The target is a SPOR domain-containing protein from Sphingomonadales.

Target sequence: MDITKIEVPRERNEPVSPPPTLAHPARHWVQVATGKDISALAFDWRRIARKADKLLDGKGPFTTPWVEANRLLAGPYDTASAARLVVNQLKENGIDSFTFTSDAGQEIAPLD

Starting minibinder sequence: GVLEEFERYFDDILRDFSPDAARQALFLYRIYRRLRRRGISPEERRALEEFAREMIEQYKEYRRARDERRQ

The two are predicted to dock like this:
């Protein structure tokens, strides 16, 4: 199945029973990469976090499925403005990134 | 729509964004083109549009900031 080719083993299979959305309000993130291969994203995180000069310390990595791939995310941030500030700070380090706001209850998984 | 707008900005995005961001734009473009050929589900279209919209917003803000510095 093309869109799900890169799968995190654990809860990927909408598995089990996605929890209700009540425990996971909408959250704000900074997307720094996109890719199908989770191992490659782990490598990308280390490279990007090093280039980010501590801006992403304690903020990731996280992933969530997107179409046939995955987003690589830093966060969460409490507000859209907080995420945008990080985007602007990363730009000073030569890193263009994008804000992303997850839906309430959307599963965002630590990458490891 | 938003994906057609993304296509209009695509060359500019590749020129003006850093390599990591340009790579993400290329990835979105290639996925969109492939899914468009095969048929895009409503869920897939929403996901592509969400990312495309964010890229367009970031590019427009980048361009606005540049214009302010050049004035």
């Amino acid at each position: 199945m093309d869109i799900t080719k890169i799968e995190v083993p654990r809860e990927r299979n909408e598995p089990v029973s996605p929890p209700p959305t009540l425990a996971h309000p909408a959250r704000h993130w900074v997307q720094v990469a996109t890719g199908k291969d989770i191992s490659a994203l782990a490598f990308d995180w280390r490279r990007i976090a090093r280039k980010a000069d501590k801006l992403l310390d304690g903020k990731g990595p996280f992933t969530t499925p997107w179409v046939e791939a995955n987003r690589l995310l830093a966060g969460p941030y409490d507000t859209a403005s907080a995420a945008r500030l990080v985007v602007n700070q990363l730009k000073e380090n030569g890193i263009d990134s994008f804000t992303f706001t997850s839906d309430a209850g959307q599963e965002i998984a630590p990458l490891d | 729509g938003v994906l057609e707008e993304f296509e209009r900005y695509f060359d500019d995005i590749l020129r003006d964004f850093s390599p990591d961001a340009a790579r993400q734009a290329l990835f979105l473009y290639r996925i969109y083109r492939r899914l468009r050929r095969r048929g895009i589900s409503p869920e897939e279209r929403r996901a592509l549009e969400e990312f495309a919209r964010e890229m367009i917003e970031q590019y427009k803000e980048y361009r606005r900031a540049r214009d302010e510095r050049r004035q």

All structures and effects described here come from computational prediction and may not reflect real binding.

## Trial 1: S18I

The binder loop mutation S18I is predicted to be deleterious. S18 hydrogen bonds to target D96 through both its backbone and its side chain. Isoleucine keeps the backbone bond and adds contact with target G94, but has no hydroxyl to offer the aspartate. Binder E54 also loses its interactions with target T99. These polar losses may outweigh the added packing, and the starting design remains the parent sequence.

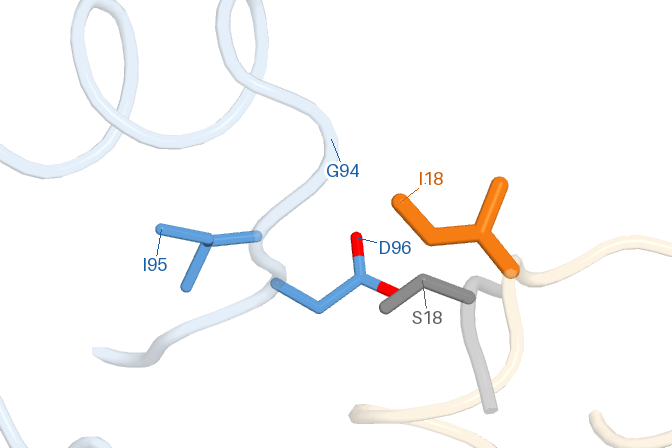
S18I near target G94, I95 and D96, with the old side chain in gray, the new one in orange and target residues in blue. Throughout, dashed lines are the polar contacts of just the one model drawn; the description keeps to bonds found in a majority of the models.

## Trial 2: E44V/M55E

Combining E44V and M55E in binder helix 3 is predicted to be strongly deleterious, and neither is kept. E44 has no stable contact with the target, whereas M55 lies against target F98. The mutant cannot be placed reliably on the target. Putting a charge beside the aromatic ring is a plausible cause, although a contribution from E44V cannot be excluded.

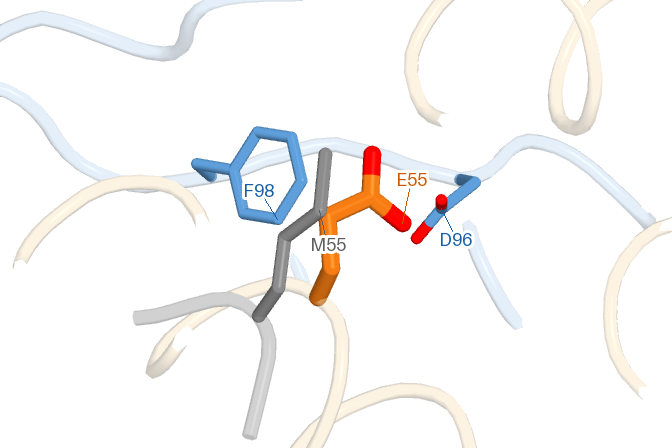
M55E with target D96 and F98.

## Trial 3: Q24I/I31K

Q24I/I31K, in binder helix 2, is predicted to be strongly deleterious and is discarded. Q24 hydrogen bonds to target Q31, T34 and the V32 backbone while resting against A33 and F98. Binder I31 contacts target W66. Isoleucine cannot reproduce the amide's hydrogen bonds, and lysine brings a charge to a hydrophobic contact. Either could explain why no dependable binding arrangement emerges.

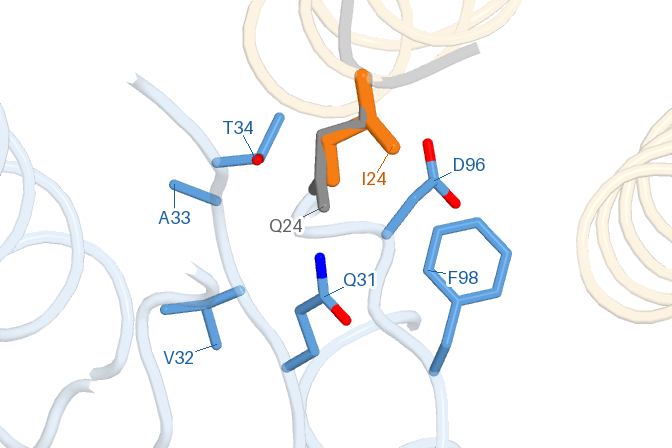
Q24I among target Q31, V32, A33, T34, D96 and F98.

## Trial 4: D20Q/E54F

A strongly deleterious effect is predicted for D20Q/E54F, leaving the parent sequence unchanged. D20, in binder helix 2, forms salt bridges with target R47 and K51. E54, in helix 3, contacts target F98 and T99 and hydrogen bonds to the T99 side chain and backbone. The mutations remove both negative charges, and the binder's position becomes uncertain. Lost polar pairing probably contributes, but the two effects cannot be separated.

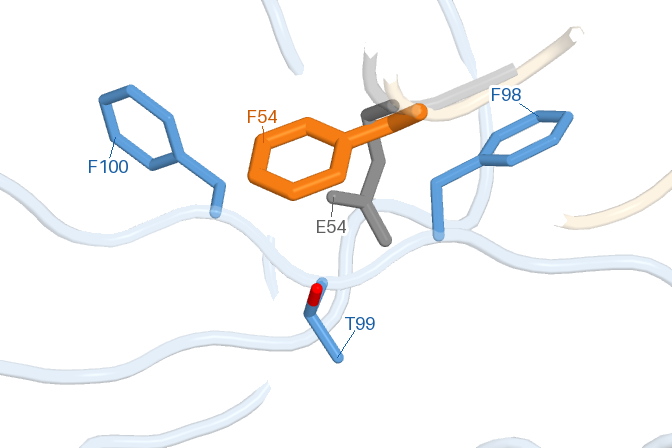
E54F beside target F98, T99 and F100.

## Trial 5: Q24Y/M55W

Q24Y in binder helix 2, together with M55W in helix 3, is predicted to be strongly deleterious and is not retained. Both original residues touch target F98, and Q24 also hydrogen bonds to the strand containing target Q31 and V32. The mutant yields no well-defined complex. The large rings may crowd the space around F98, and tyrosine is unlikely to match the bonding geometry of glutamine.

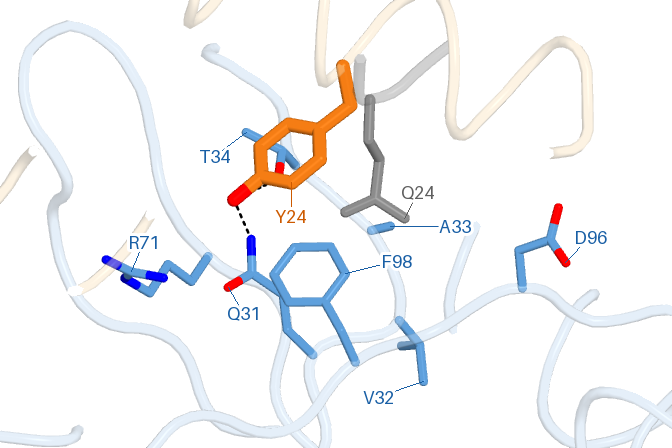
Q24Y with target Q31, V32, A33, T34, R71, D96 and F98.

## Trial 6: F17L

F17L, in the binder loop, is predicted to be deleterious. Phenylalanine lies against target D96 and F98, whereas leucine reaches only D96. Since this mutation is tested alone, the result suggests that hydrophobic character is not sufficient here and that the reach of the ring toward F98 matters. F17 stays in the parent sequence.

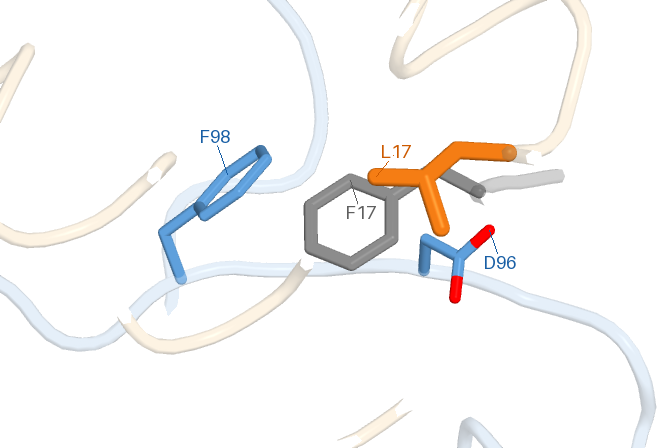
F17L next to target D96 and F98.

## Trial 7: Q24H/I31Y

The binder helix 2 pair Q24H/I31Y is predicted to be strongly deleterious and is dropped. No reliable placement on the target is obtained. Histidine can form hydrogen bonds, but its rigid ring may not reach target Q31, V32 and T34 as glutamine does. Tyrosine may also be too bulky for the contact that binder I31 makes with target W66. The Q24 replacements in trials 3, 5 and 7 all fare poorly, though each accompanies another mutation.

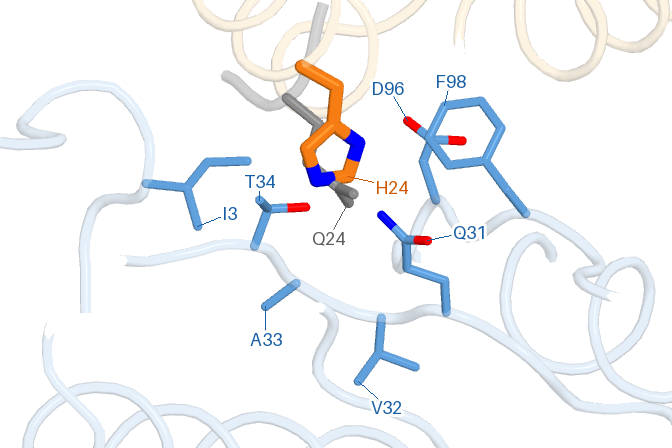
Q24H with target I3, Q31, V32, A33, T34, D96 and F98.

## Trial 8: L28H/E57R

L28H/E57R is predicted to be beneficial and becomes the parent sequence. In binder helix 2, H28 preserves leucine's contact with target W66, now with an aromatic ring. In helix 3, E57 has no stable target contact, and R57 sits near target R84, a potentially repulsive pairing. Binder Q58 gains a hydrogen bond to the target S97 backbone, while binder Q24 loses its bond to target T34 and binder F51 its contact with target Q31. These mixed changes do not clearly explain the gain or assign it to either mutation.

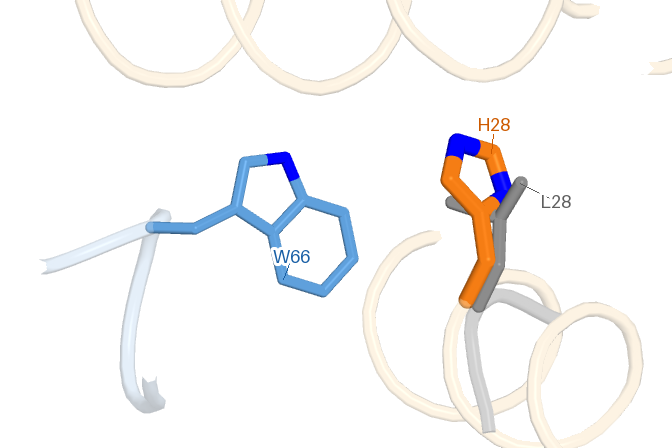
L28H against target W66.

## Trial 9: F27L

For F27L, in binder helix 2, the predicted effect is strongly beneficial, and the mutation joins L28H/E57R in the parent sequence. F27 contacts target T34, K36, W66 and A69, of which leucine keeps only T34. Binder Q24 now also rests against T34, while binder E54 no longer lies against target T99. The smaller side chain may let the helix settle more comfortably on the target. A residue that touches more of the surface does not necessarily fit it better.

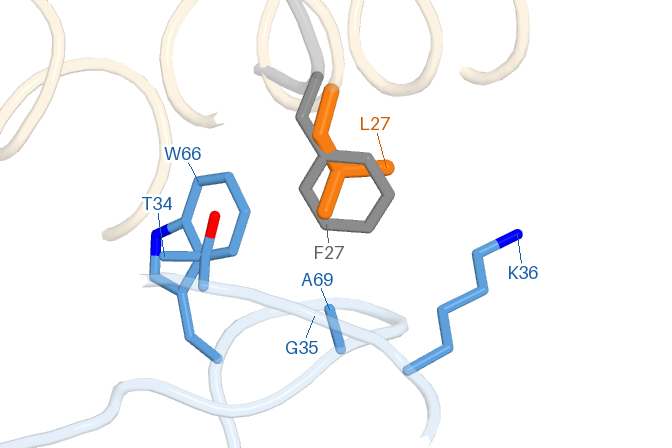
F27L with target T34, G35, K36, W66 and A69.

## Trial 10: E54F/Q58R

E54F/Q58R, in binder helix 3, is predicted to be strongly deleterious, so the parent sequence stands. Both original residues touch target F98, with E54 hydrogen bonding to target T99 and Q58 to the target S97 backbone. The mutant has no trustworthy docked arrangement. Phenylalanine cannot supply the bond to T99, which may also underlie the result of trial 4, but the longer, charged R58 could contribute as well.

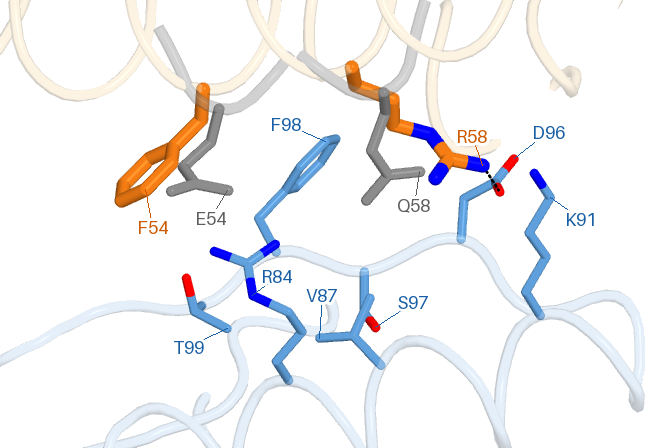
E54F/Q58R near target R84, V87, K91, D96, S97, F98 and T99.

## Trial 11: F17Y/R57K

F17Y in the binder loop and R57K in helix 3 are together predicted to be deleterious, and neither is carried forward. In the parent sequence, F17 contacts target F98, and tyrosine keeps this contact while adding D96. Lysine, like arginine, leaves a positive charge near target R84. Elsewhere, binder L48 loses contact with target W66. That loss may matter, but the local contacts of these conservative mutations offer little explanation.

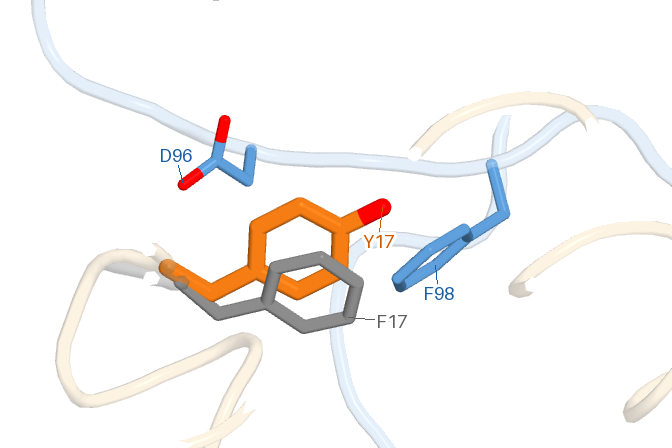
F17Y beside target D96 and F98.

## Trial 12: S18H/R23Y

S18H/R23Y is predicted to be neutral and does not replace the parent sequence. In the binder loop, H18 retains a backbone hydrogen bond to target D96 and adds contact with G94, but lacks serine's other bonds to D96. In helix 2, Y23 removes a positive charge near target R47 and only grazes target T34. Binder E54 regains packing against target T99, while binder L48 separates from target W66. Relief of repulsion may offset the lost interactions.

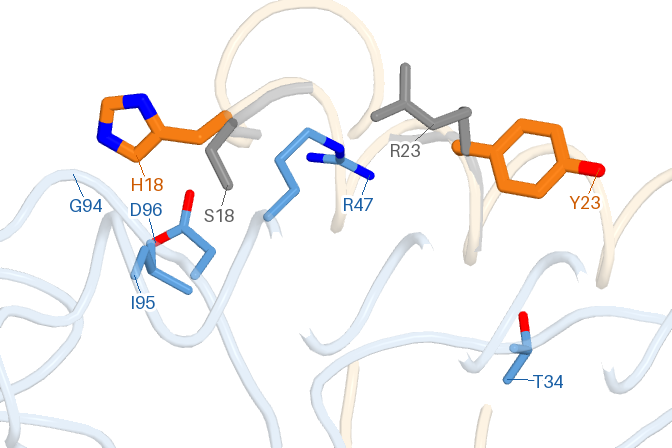
S18H/R23Y with target T34, R47, G94, I95 and D96.

## Trial 13: L48R/Q58R

The prediction for L48R/Q58R, in binder helix 3, is a strongly deleterious effect, and the pair is rejected. L48 contacts target W66 and V67, whereas R48 keeps only W66. R58 still touches target F98 and exchanges the S97 backbone bond for a hydrogen bond to N88 and contact with V87. Binder E54 gains contact with target T99, but binder I31 and A47 both lose their interactions with W66. Disruption of this hydrophobic patch is a plausible cause, although Q58R also appears in the unfavorable pair of trial 10.

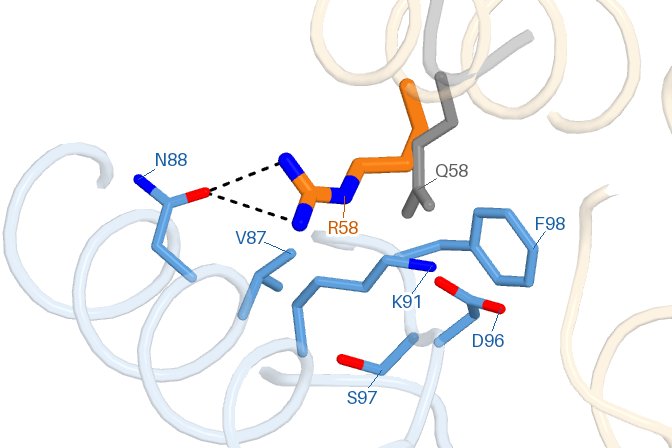
Q58R among target V87, N88, K91, D96, S97 and F98.

## Trial 14: E44D/A47K

A neutral effect is predicted for E44D/A47K in binder helix 3, and the parent sequence is retained. E44 only brushes target V67, while D44 makes fuller contact. K47 also reaches V67 and preserves alanine's backbone hydrogen bond to target W66, which needs no particular side chain. Binder R38 gains a salt bridge with target E68. These additions may be too peripheral or solvent-exposed to make a difference.

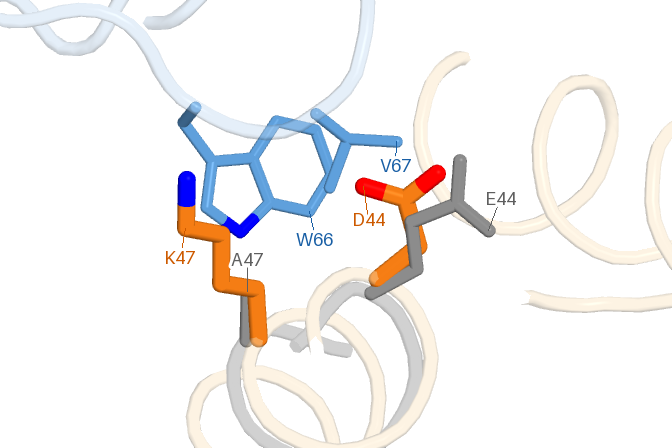
E44D/A47K near target W66 and V67.

## Trial 15: L35G/E54G

L35G in binder helix 2, combined with E54G in helix 3, is predicted to be deleterious and is not adopted. Position 35 loses its marginal contact with target V67 and E68. G54 cannot make glutamate's hydrogen bond to target T99 and scarcely reaches F98. Binder L27 shifts from target T34 to W66, binder L48 loses target V67, and binder Q58 loses its bond to target S97. Beyond removing interactions, the glycines may destabilize both helices.

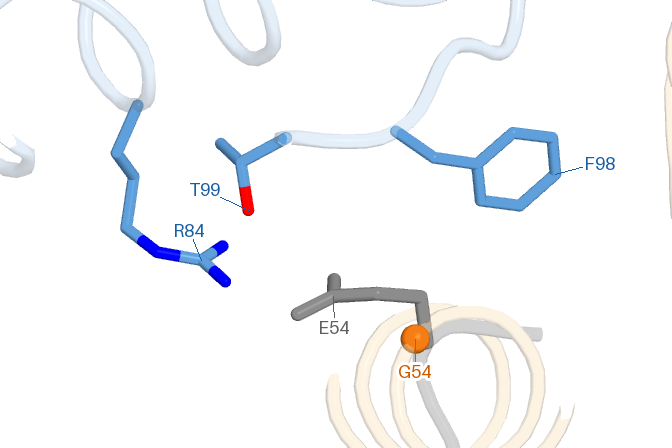
E54G with target R84, F98 and T99.

## Trial 16: Q58V/Y62K

Q58V/Y62K, in binder helix 3, is predicted to be beneficial and is incorporated into the parent sequence. V58 gives up glutamine's hydrogen bond to the target S97 backbone but stays against F98, where a compact nonpolar side chain is a reasonable match. Y62 has no stable target contact, whereas K62 lies against target D96 and forms a salt bridge with it. The new charge pair may drive the gain, although neither mutation is tested alone.

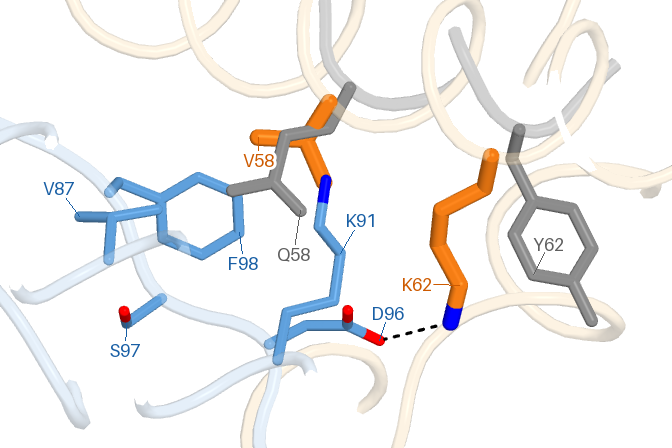
Q58V/Y62K near target V87, K91, D96, S97 and F98.

## Final design and target preferences

The best design carries F27L/L28H/E57R/Q58V/Y62K. It is predicted to be a large improvement on the starting design, with a confidently modelled interface.

Final sequence: GVLEEFERYFDDILRDFSPDAARQALLHYRIYRRLRRRGISPEERRALEEFAREMIRVYKEKRRARDERRQ

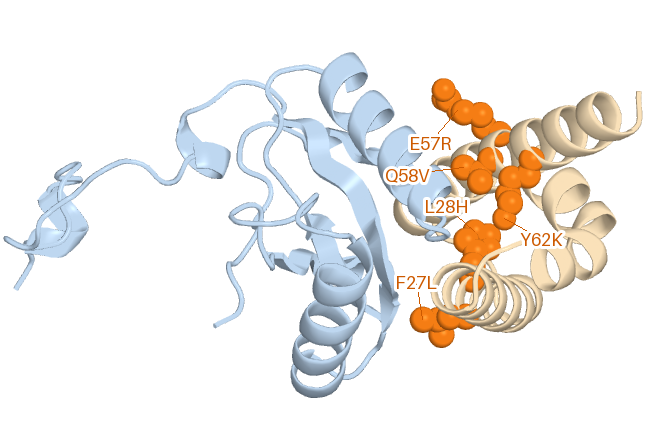
The final complex, with the target in pale blue, the binder in pale orange and side chains that differ from the start as orange spheres.

The predictions favor a binder that covers two aromatic residues of the target, F98 and W66. F98 is surrounded by binder F17, A21, Q24, F51, E54, M55 and V58, with phenylalanine preferred over leucine at position 17. W66 is covered by binder H28, I31, L48 and F51, and hydrogen bonds to the backbone of binder A47. At binder position 27, leucine against target T34 is clearly favored over the larger phenylalanine.

Specific polar partners complete the modelled interface. The predictions favor glutamine at binder position 24 for target Q31 and the V32 backbone, and glutamate at position 54 for target T99, although both are tested only in paired mutations. Target D96 is well served by a small hydrogen-bonding residue at binder position 18 and a lysine at position 62. Binder D20, R34 and E50 provide opposite charges for target R47, E68 and R71, respectively.

The predictions argue against replacing binder Q24 or E54, placing arginine at position 58, or introducing glycines into the helices. Charged residues at binder positions 31, 48 and 55, and larger aromatic rings at 31 and 55, appear only in strongly deleterious pairs and are best avoided. Binder positions 44 and 47 seem more tolerant, but their added contacts bring no predicted benefit.